The target is a DUF2283 domain-containing protein.

Target sequence: MNSVRITYDSEGDTLYISFGQPRGGTGYQISDQILLRLEPAGCVPVGLTIFNFLHHINSGQGIELDDVDDDLATALASKPVSQFLRVRKHNGKLAAYLREPSLREAVST

Starting minibinder: KRKKEIEQYDNLYDTAKDLAELLKNNPGMSPSKRKLLKKYFYSHIKRAKRLAKRVEGFGDIDFKKEIEALEKKIQ

The two are predicted to dock like this:
Amino acid sequence: MNSVRITYDSEGDTLYISFGQPRGGTGYQISDQILLRLEPAGCVPVGLTIFNFLHHINSGQGIELDDVDDDLATALASKPVSQFLRVRKHNGKLAAYLREPSLREAVST
Amino acid sequence: KRKKEIEQYDNLYDTAKDLAELLKNNPGMSPSKRKLLKKYFYSHIKRAKRLAKRVEGFGDIDFKKEIEALEKKIQ
């Protein structure tokens, strides 16, 4: 899948990012604000859902992640996801930072 | 135009489906986390229902069956 589609739902303040054609997958809640969808058989990301998107991007604060297994860690480091989430270790815990210029540009259209 | 609305429905439904599976498959989830995910789930269901009713040609019966199945899953 070659295209990335970004949709913002202003009613719910929820950002949806699709990596390719819409299709099924398994969703993993990696924090209270981030749902990462993977193909059923692997660690290939097919989508992201970011709840309370503008609230968090305007604050600029990192989103503390739950513990992630190896498959989730691989997906987070992959190019399609790392394009939108920068994951850093902060005080011994993983935190995700929204890559503001890419995501703000997508919702302004 | 209709393609954009179908994509929005798919976003809402796919997210609700993921939340329903998480709620069903994780009985040890903390009460506060379960409450949060239920809040997201029902918010997505409400918006999906509204969108399905608004857009003629969605095949309303099929969308209703899909949404009802998800609601039943988390009962």

All structures and binding effects here are computed, and would need experiments to confirm them.

## Step 1: Arg47His

How does Arg47His, in the binder's second helix, affect recognition of the target?

Result: Predicted recognition looks essentially the same. The salt bridge to target Asp9 becomes a hydrogen bond, and contact with target Glu11 persists, so a polar group may suffice here. The starting design remains the current lead.

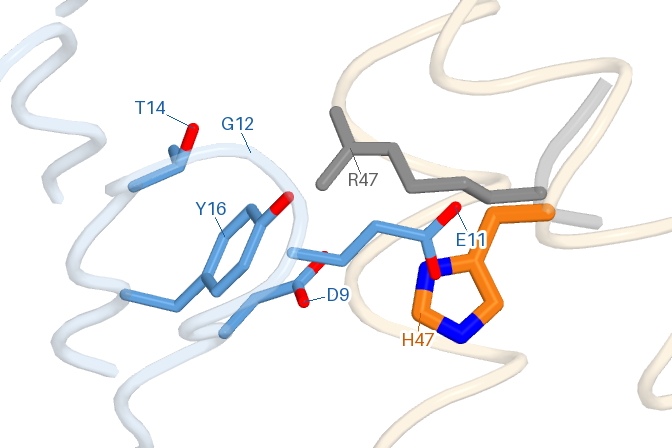
Arg47His near target Asp9 and Glu11, with the old side chain gray, the new one orange and target residues blue. Each close-up shows one of several predicted models, with close polar atoms joined by dashes; the text follows the consensus of the predictions, so the two can differ.

## Step 2: His44Asn

Were the binder to carry His44Asn in helix 2, how would it fare?

Result: Likely on par with the current lead, which stays. Asparagine gives up histidine's packing against target Tyr16 and Phe51 but keeps the hydrogen bond to Tyr16, perhaps the more useful interaction.

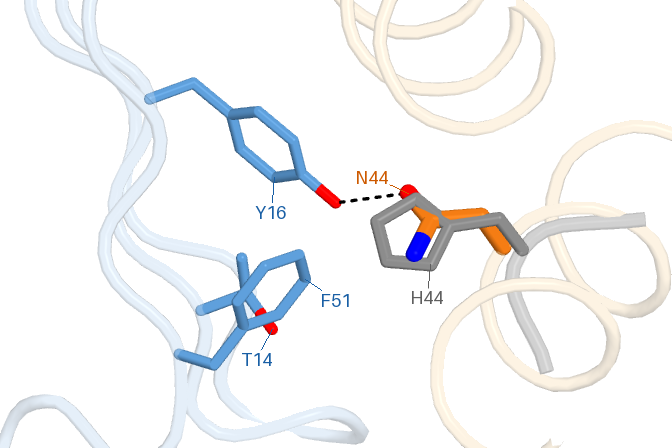
His44Asn beside target Tyr16 and Phe51.

## Step 3: Thr15Tyr and Arg47Met

Consider Thr15Tyr in helix 1 with Arg47Met. Does the pair raise, lower or preserve binding?

Result: It sharply lowers predicted binding and is dropped. The variant cannot be placed reliably, so its contacts are unknown. In the current lead, Thr15 hydrogen-bonds to target Thr49 and rests against Phe51, where tyrosine may be too bulky. Methionine also cannot pair with target Asp9, so either change could be responsible.

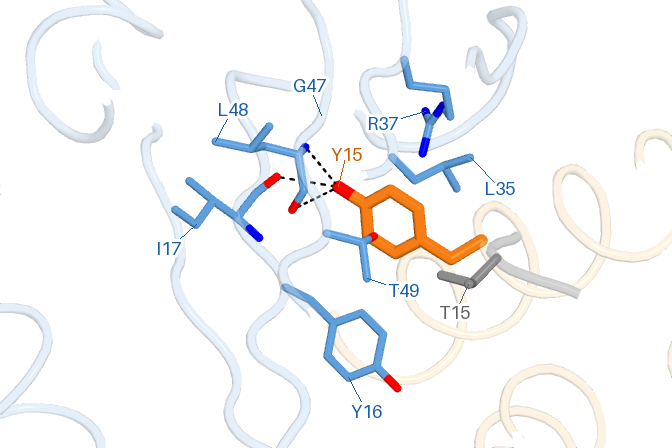
Thr15Tyr near target Tyr16, Leu35, Arg37 and Thr49.

## Step 4: Thr15Trp and Arg47Asn

Would Thr15Trp with Arg47Asn weaken or strengthen the binder's hold on the target?

Result: The pair is predicted to weaken it greatly, and neither change is kept. Again no dependable binding arrangement emerges. Position 47 stays polar this time, which casts suspicion on a large ring at position 15, although no variant tests that alone.

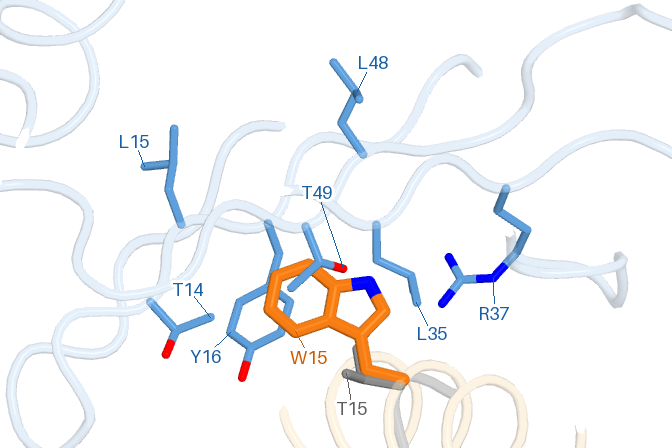
Thr15Trp, laid onto the earlier design's pose, near target Tyr16, Leu35 and Thr49.

## Step 5: Lys33Ile

What does Lys33Ile, early in helix 2, do to recognition?

Result: Predicted recognition suffers greatly, so lysine stays. It forms salt bridges with target Asp32 and Asp66, whereas isoleucine only grazes target Gln29. Binder Tyr40 also loses its hydrogen bond to the Asp32 backbone. These acidic loop residues appear to need a positive partner.

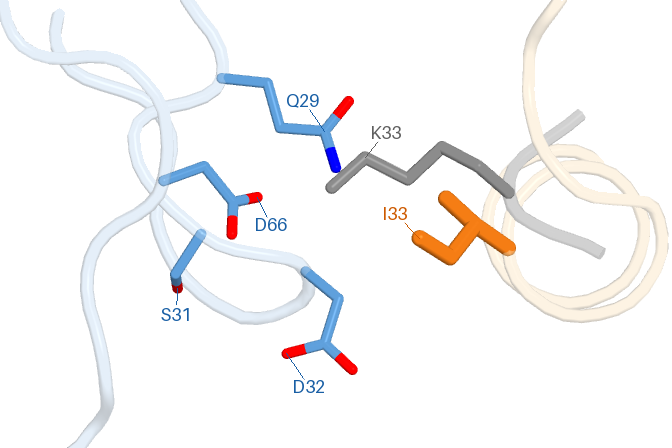
Lys33Ile near target Gln29, Asp32 and Asp66.

## Step 6: Asn11Phe and Tyr40Leu

How would a binder with Asn11Phe in helix 1 and Tyr40Leu in helix 2 compare?

Result: Likely far worse than the current lead, and both are discarded. Phe11 keeps asparagine's contact with target Tyr16 and also reaches Thr7 and Ser18. Leu40 still meets target Phe51 but cannot hydrogen-bond to the Asp32 backbone. That lost bond, crowding at position 11, or both may be the cost.

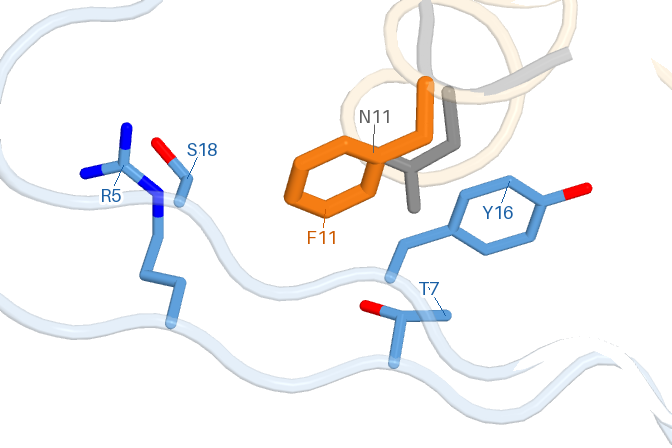
Asn11Phe beside target Thr7, Tyr16 and Ser18.

## Step 7: Tyr40Ile and Arg50Tyr

Take Tyr40Ile with Arg50Tyr, both in helix 2. Does binding rise, fall or hold?

Result: It falls steeply in the prediction, and the current lead stands. The variant's position on the target is uncertain. Isoleucine, like leucine, has no side-chain donor for the target's Asp32 backbone, while Tyr50 cannot reproduce arginine's salt bridge to target Glu11. This step cannot separate the two.

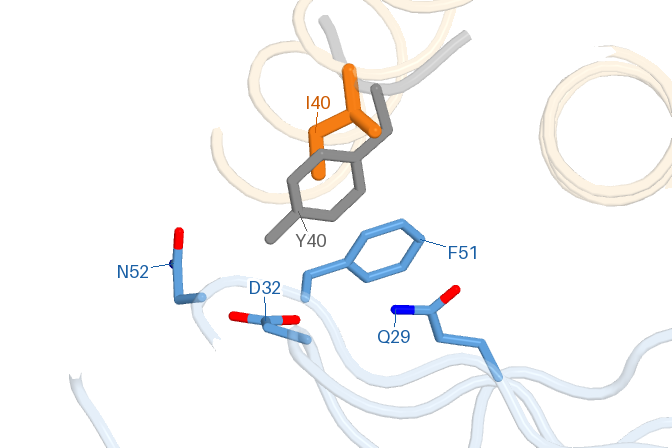
Tyr40Ile near target Asp32, Phe51 and Asn52.

## Step 8: Leu36Phe

Hypothetically, would Leu36Phe in helix 2 help or hurt?

Result: It is predicted to hurt, so leucine remains. Both side chains lie against target Asp32, but binder Tyr40 loses its backbone hydrogen bond there, and binder Asp18 loses contact with target Leu35. The ring may nudge the interface out of alignment.

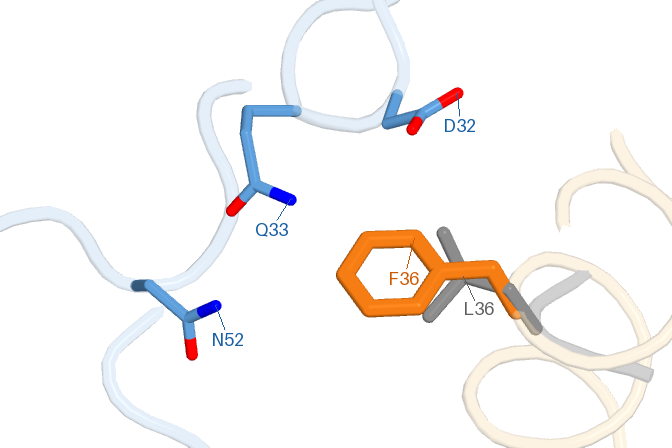
Leu36Phe near target Asp32, Gln33 and Asn52.

## Step 9: Lys33Arg and Leu37Asn

What effect do Lys33Arg and Leu37Asn, a turn apart in helix 2, have on recognition?

Result: Predicted recognition improves, and this becomes the current lead. Arg33 keeps the salt bridges to target Asp32 and Asp66 while also lying along Gln29, Ser31 and Asp32. Asn37 replaces leucine's simple contact with target Gln29 with a hydrogen bond. Both plausibly suit this polar patch, though their contributions are not separated.

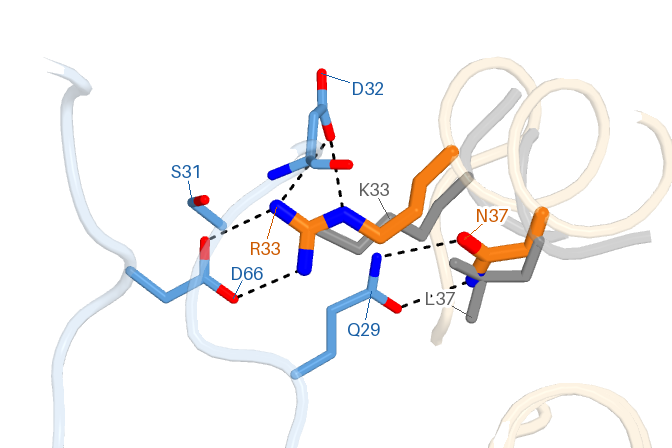
Lys33Arg and Leu37Asn near target Gln29, Ser31, Asp32 and Asp66.

## Step 10: Ile67Val

If the binder carried Ile67Val in helix 3, how would it fare?

Result: Likely level with the current lead, so it is not adopted. Neither side chain makes lasting contact with the target, and removing one methyl group there appears to matter little.

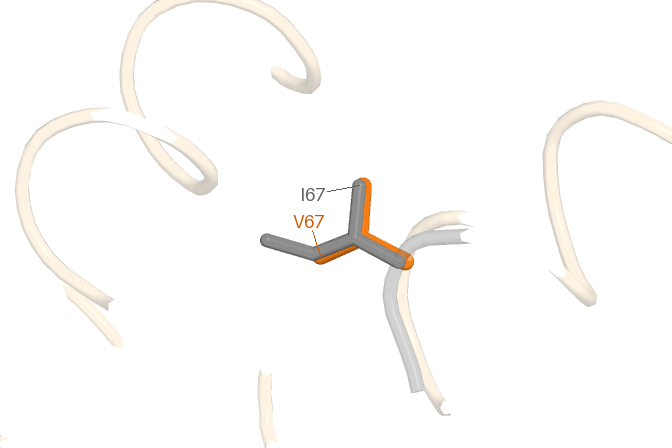
Ile67Val, with no target residue close enough to draw.

## Step 11: Glu7Met and Leu36Trp

Consider Glu7Met in helix 1 with Leu36Trp. Do they strengthen, weaken or preserve binding?

Result: They preserve predicted binding, and the current lead is unchanged. Met7 still touches target Arg5 without glutamate's salt bridge, and Trp36 gives up leucine's contact with target Asp32. Tolerating tryptophan argues against bulk alone explaining the phenylalanine result, although the surrounding design now differs.

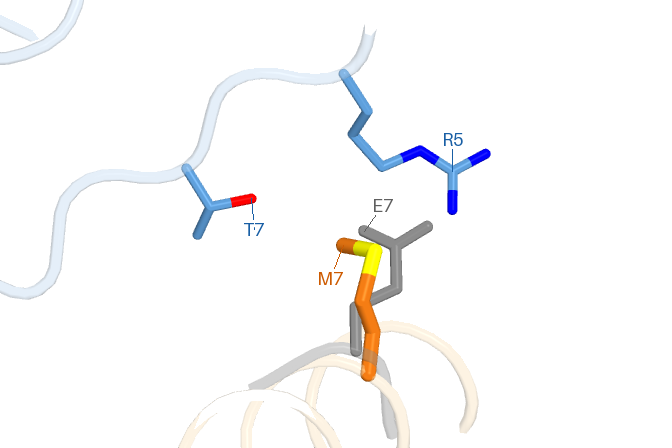
Glu7Met beside target Arg5 and Thr7.

## Step 12: Arg33Asp and Arg47Ser

Would Arg33Asp with Arg47Ser leave the binder better or worse?

Result: Worse, as modelled, so both arginines stay. Asp33 loses the salt bridges and puts negative charge beside target Asp32. Ser47 hydrogen-bonds to target Asp9 but no longer bridges to it or Glu11. Earlier single changes make position 33 the likelier cause, without proving it.

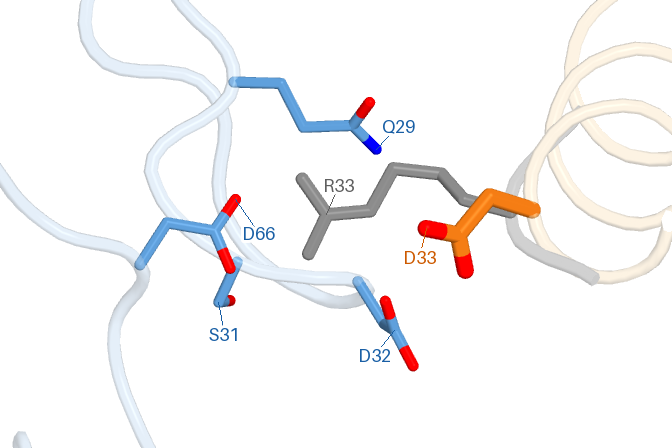
Arg33Asp near target Asp32 and Asp66.

## Step 13: Tyr40Arg and Arg50Tyr

How does recognition respond to Tyr40Arg with Arg50Tyr?

Result: Predicted recognition improves, and both enter the current lead. Arg40 loses tyrosine's hydrogen bond to target Asn52 but keeps the Asp32 backbone bond and Phe51 contact, and its charge may suit this acidic region. Tyr50 gives up the salt bridge to target Glu11 and finds no stable partner. Because Tyr50 also appears in step 7, the contrast points to position 40.

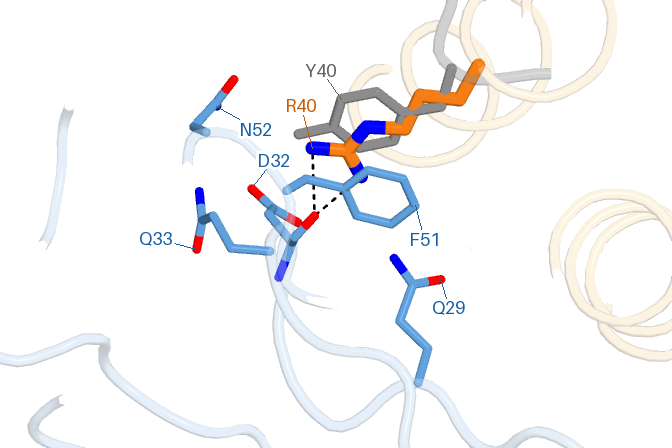
Tyr40Arg near target Asp32, Gln33, Phe51 and Asn52.

## Step 14: Glu7Met

Were the binder to carry Glu7Met alone, how would it compare?

Result: Likely on par with the current lead, so glutamate stays. Here Glu7 only brushes target Arg5, and methionine just skims Arg5 and Thr7. The position seems to contribute little.

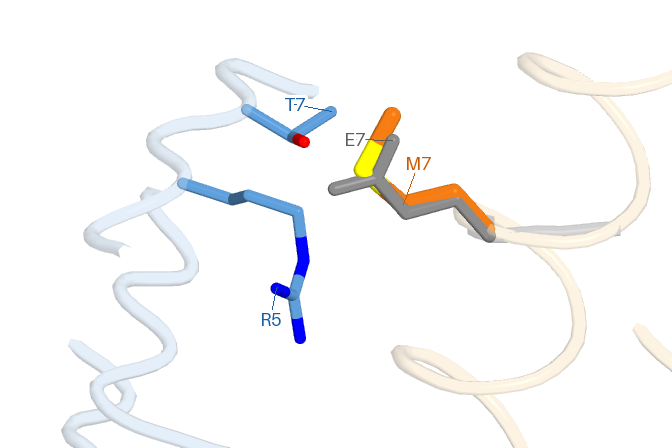
Glu7Met near target Arg5 and Thr7.

## Step 15: Asn11Gly

Consider Asn11Gly in helix 1. Does it raise, lower or preserve binding?

Result: It raises predicted binding and joins the current lead. Glycine retains only faint contact with target Tyr16, but binder Leu12 now rests against that ring, and binder Thr15 against target Thr49. Removing the side chain may let the helix settle closer, outweighing glycine's usual cost to helix stability.

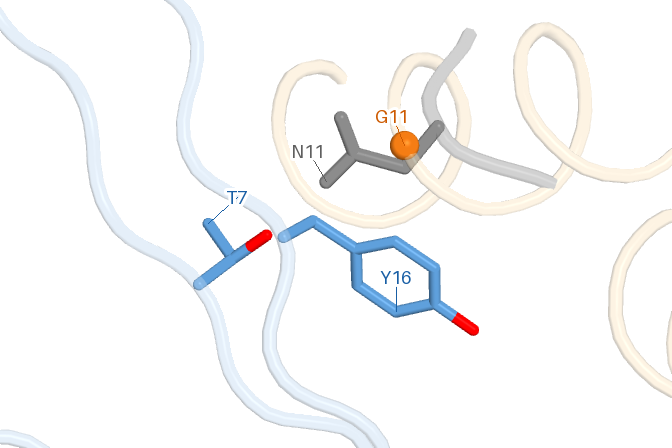
Asn11Gly beside target Thr7 and Tyr16.

## Step 16: Lys4Gln and Leu22Phe

Hypothetically, would Lys4Gln and Leu22Phe, at opposite ends of helix 1, help or hinder the binder?

Result: Neither, by prediction, and they are not kept. Phe22 meets target Gly27, Tyr28, Gln29 and Leu35, where leucine makes only light contact. However, Gln4 loses lysine's hydrogen bond to the target's Ile6 backbone, and binder Asp18 no longer packs against Gly27. Gains and losses may cancel.

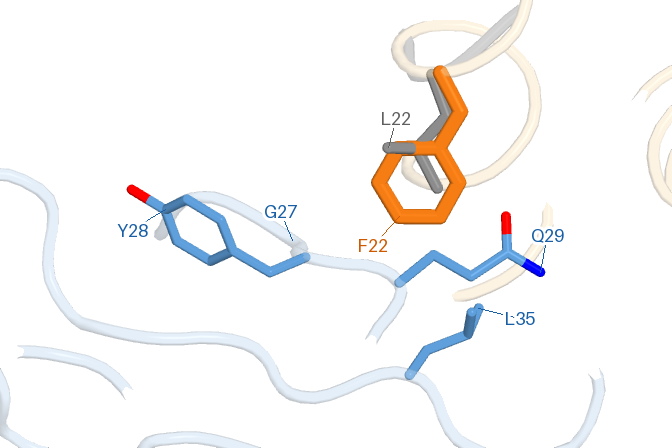
Leu22Phe near target Gly27, Tyr28, Gln29 and Leu35.

## The final design

The best design comes from step 15 and carries Asn11Gly, Lys33Arg, Leu37Asn, Tyr40Arg and Arg50Tyr. It is predicted to bind far better than the start, with a confidently modelled interface.

Final sequence: KRKKEIEQYDGLYDTAKDLAELLKNNPGMSPSRRKLNKKRFYSHIKRAKYLAKRVEGFGDIDFKKEIEALEKKIQ

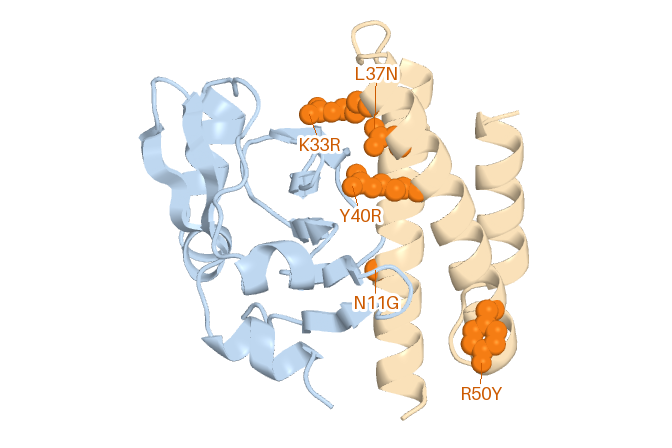
The final complex, with the target pale blue, the binder pale orange and changed side chains as orange spheres.

## What this target wants

On binder helix 2, the predictions favor positive and hydrogen-bonding side chains: arginine at 33 for target Asp32 and Asp66, asparagine at 37 for Gln29, and at 40 a long donor, such as arginine, that reaches the Asp32 backbone while touching Phe51. Position 44 suits a hydrogen-bond partner for target Tyr16, and 47 arginine or histidine for Asp9 and Glu11.

On helix 1, they favor small residues against the target's strands: glycine at 11 near Tyr16, and threonine at 15 for Thr49. Binder Asp18, never varied, keeps a salt bridge to target Arg37. Positions 7, 50 and 67 appear more forgiving.

The predictions argue against isoleucine at 33 and phenylalanine at 36. Less certainly, since these came in pairs, they disfavor negative charge at 33, aliphatic residues at 40, and aromatic rings at 11 or 15.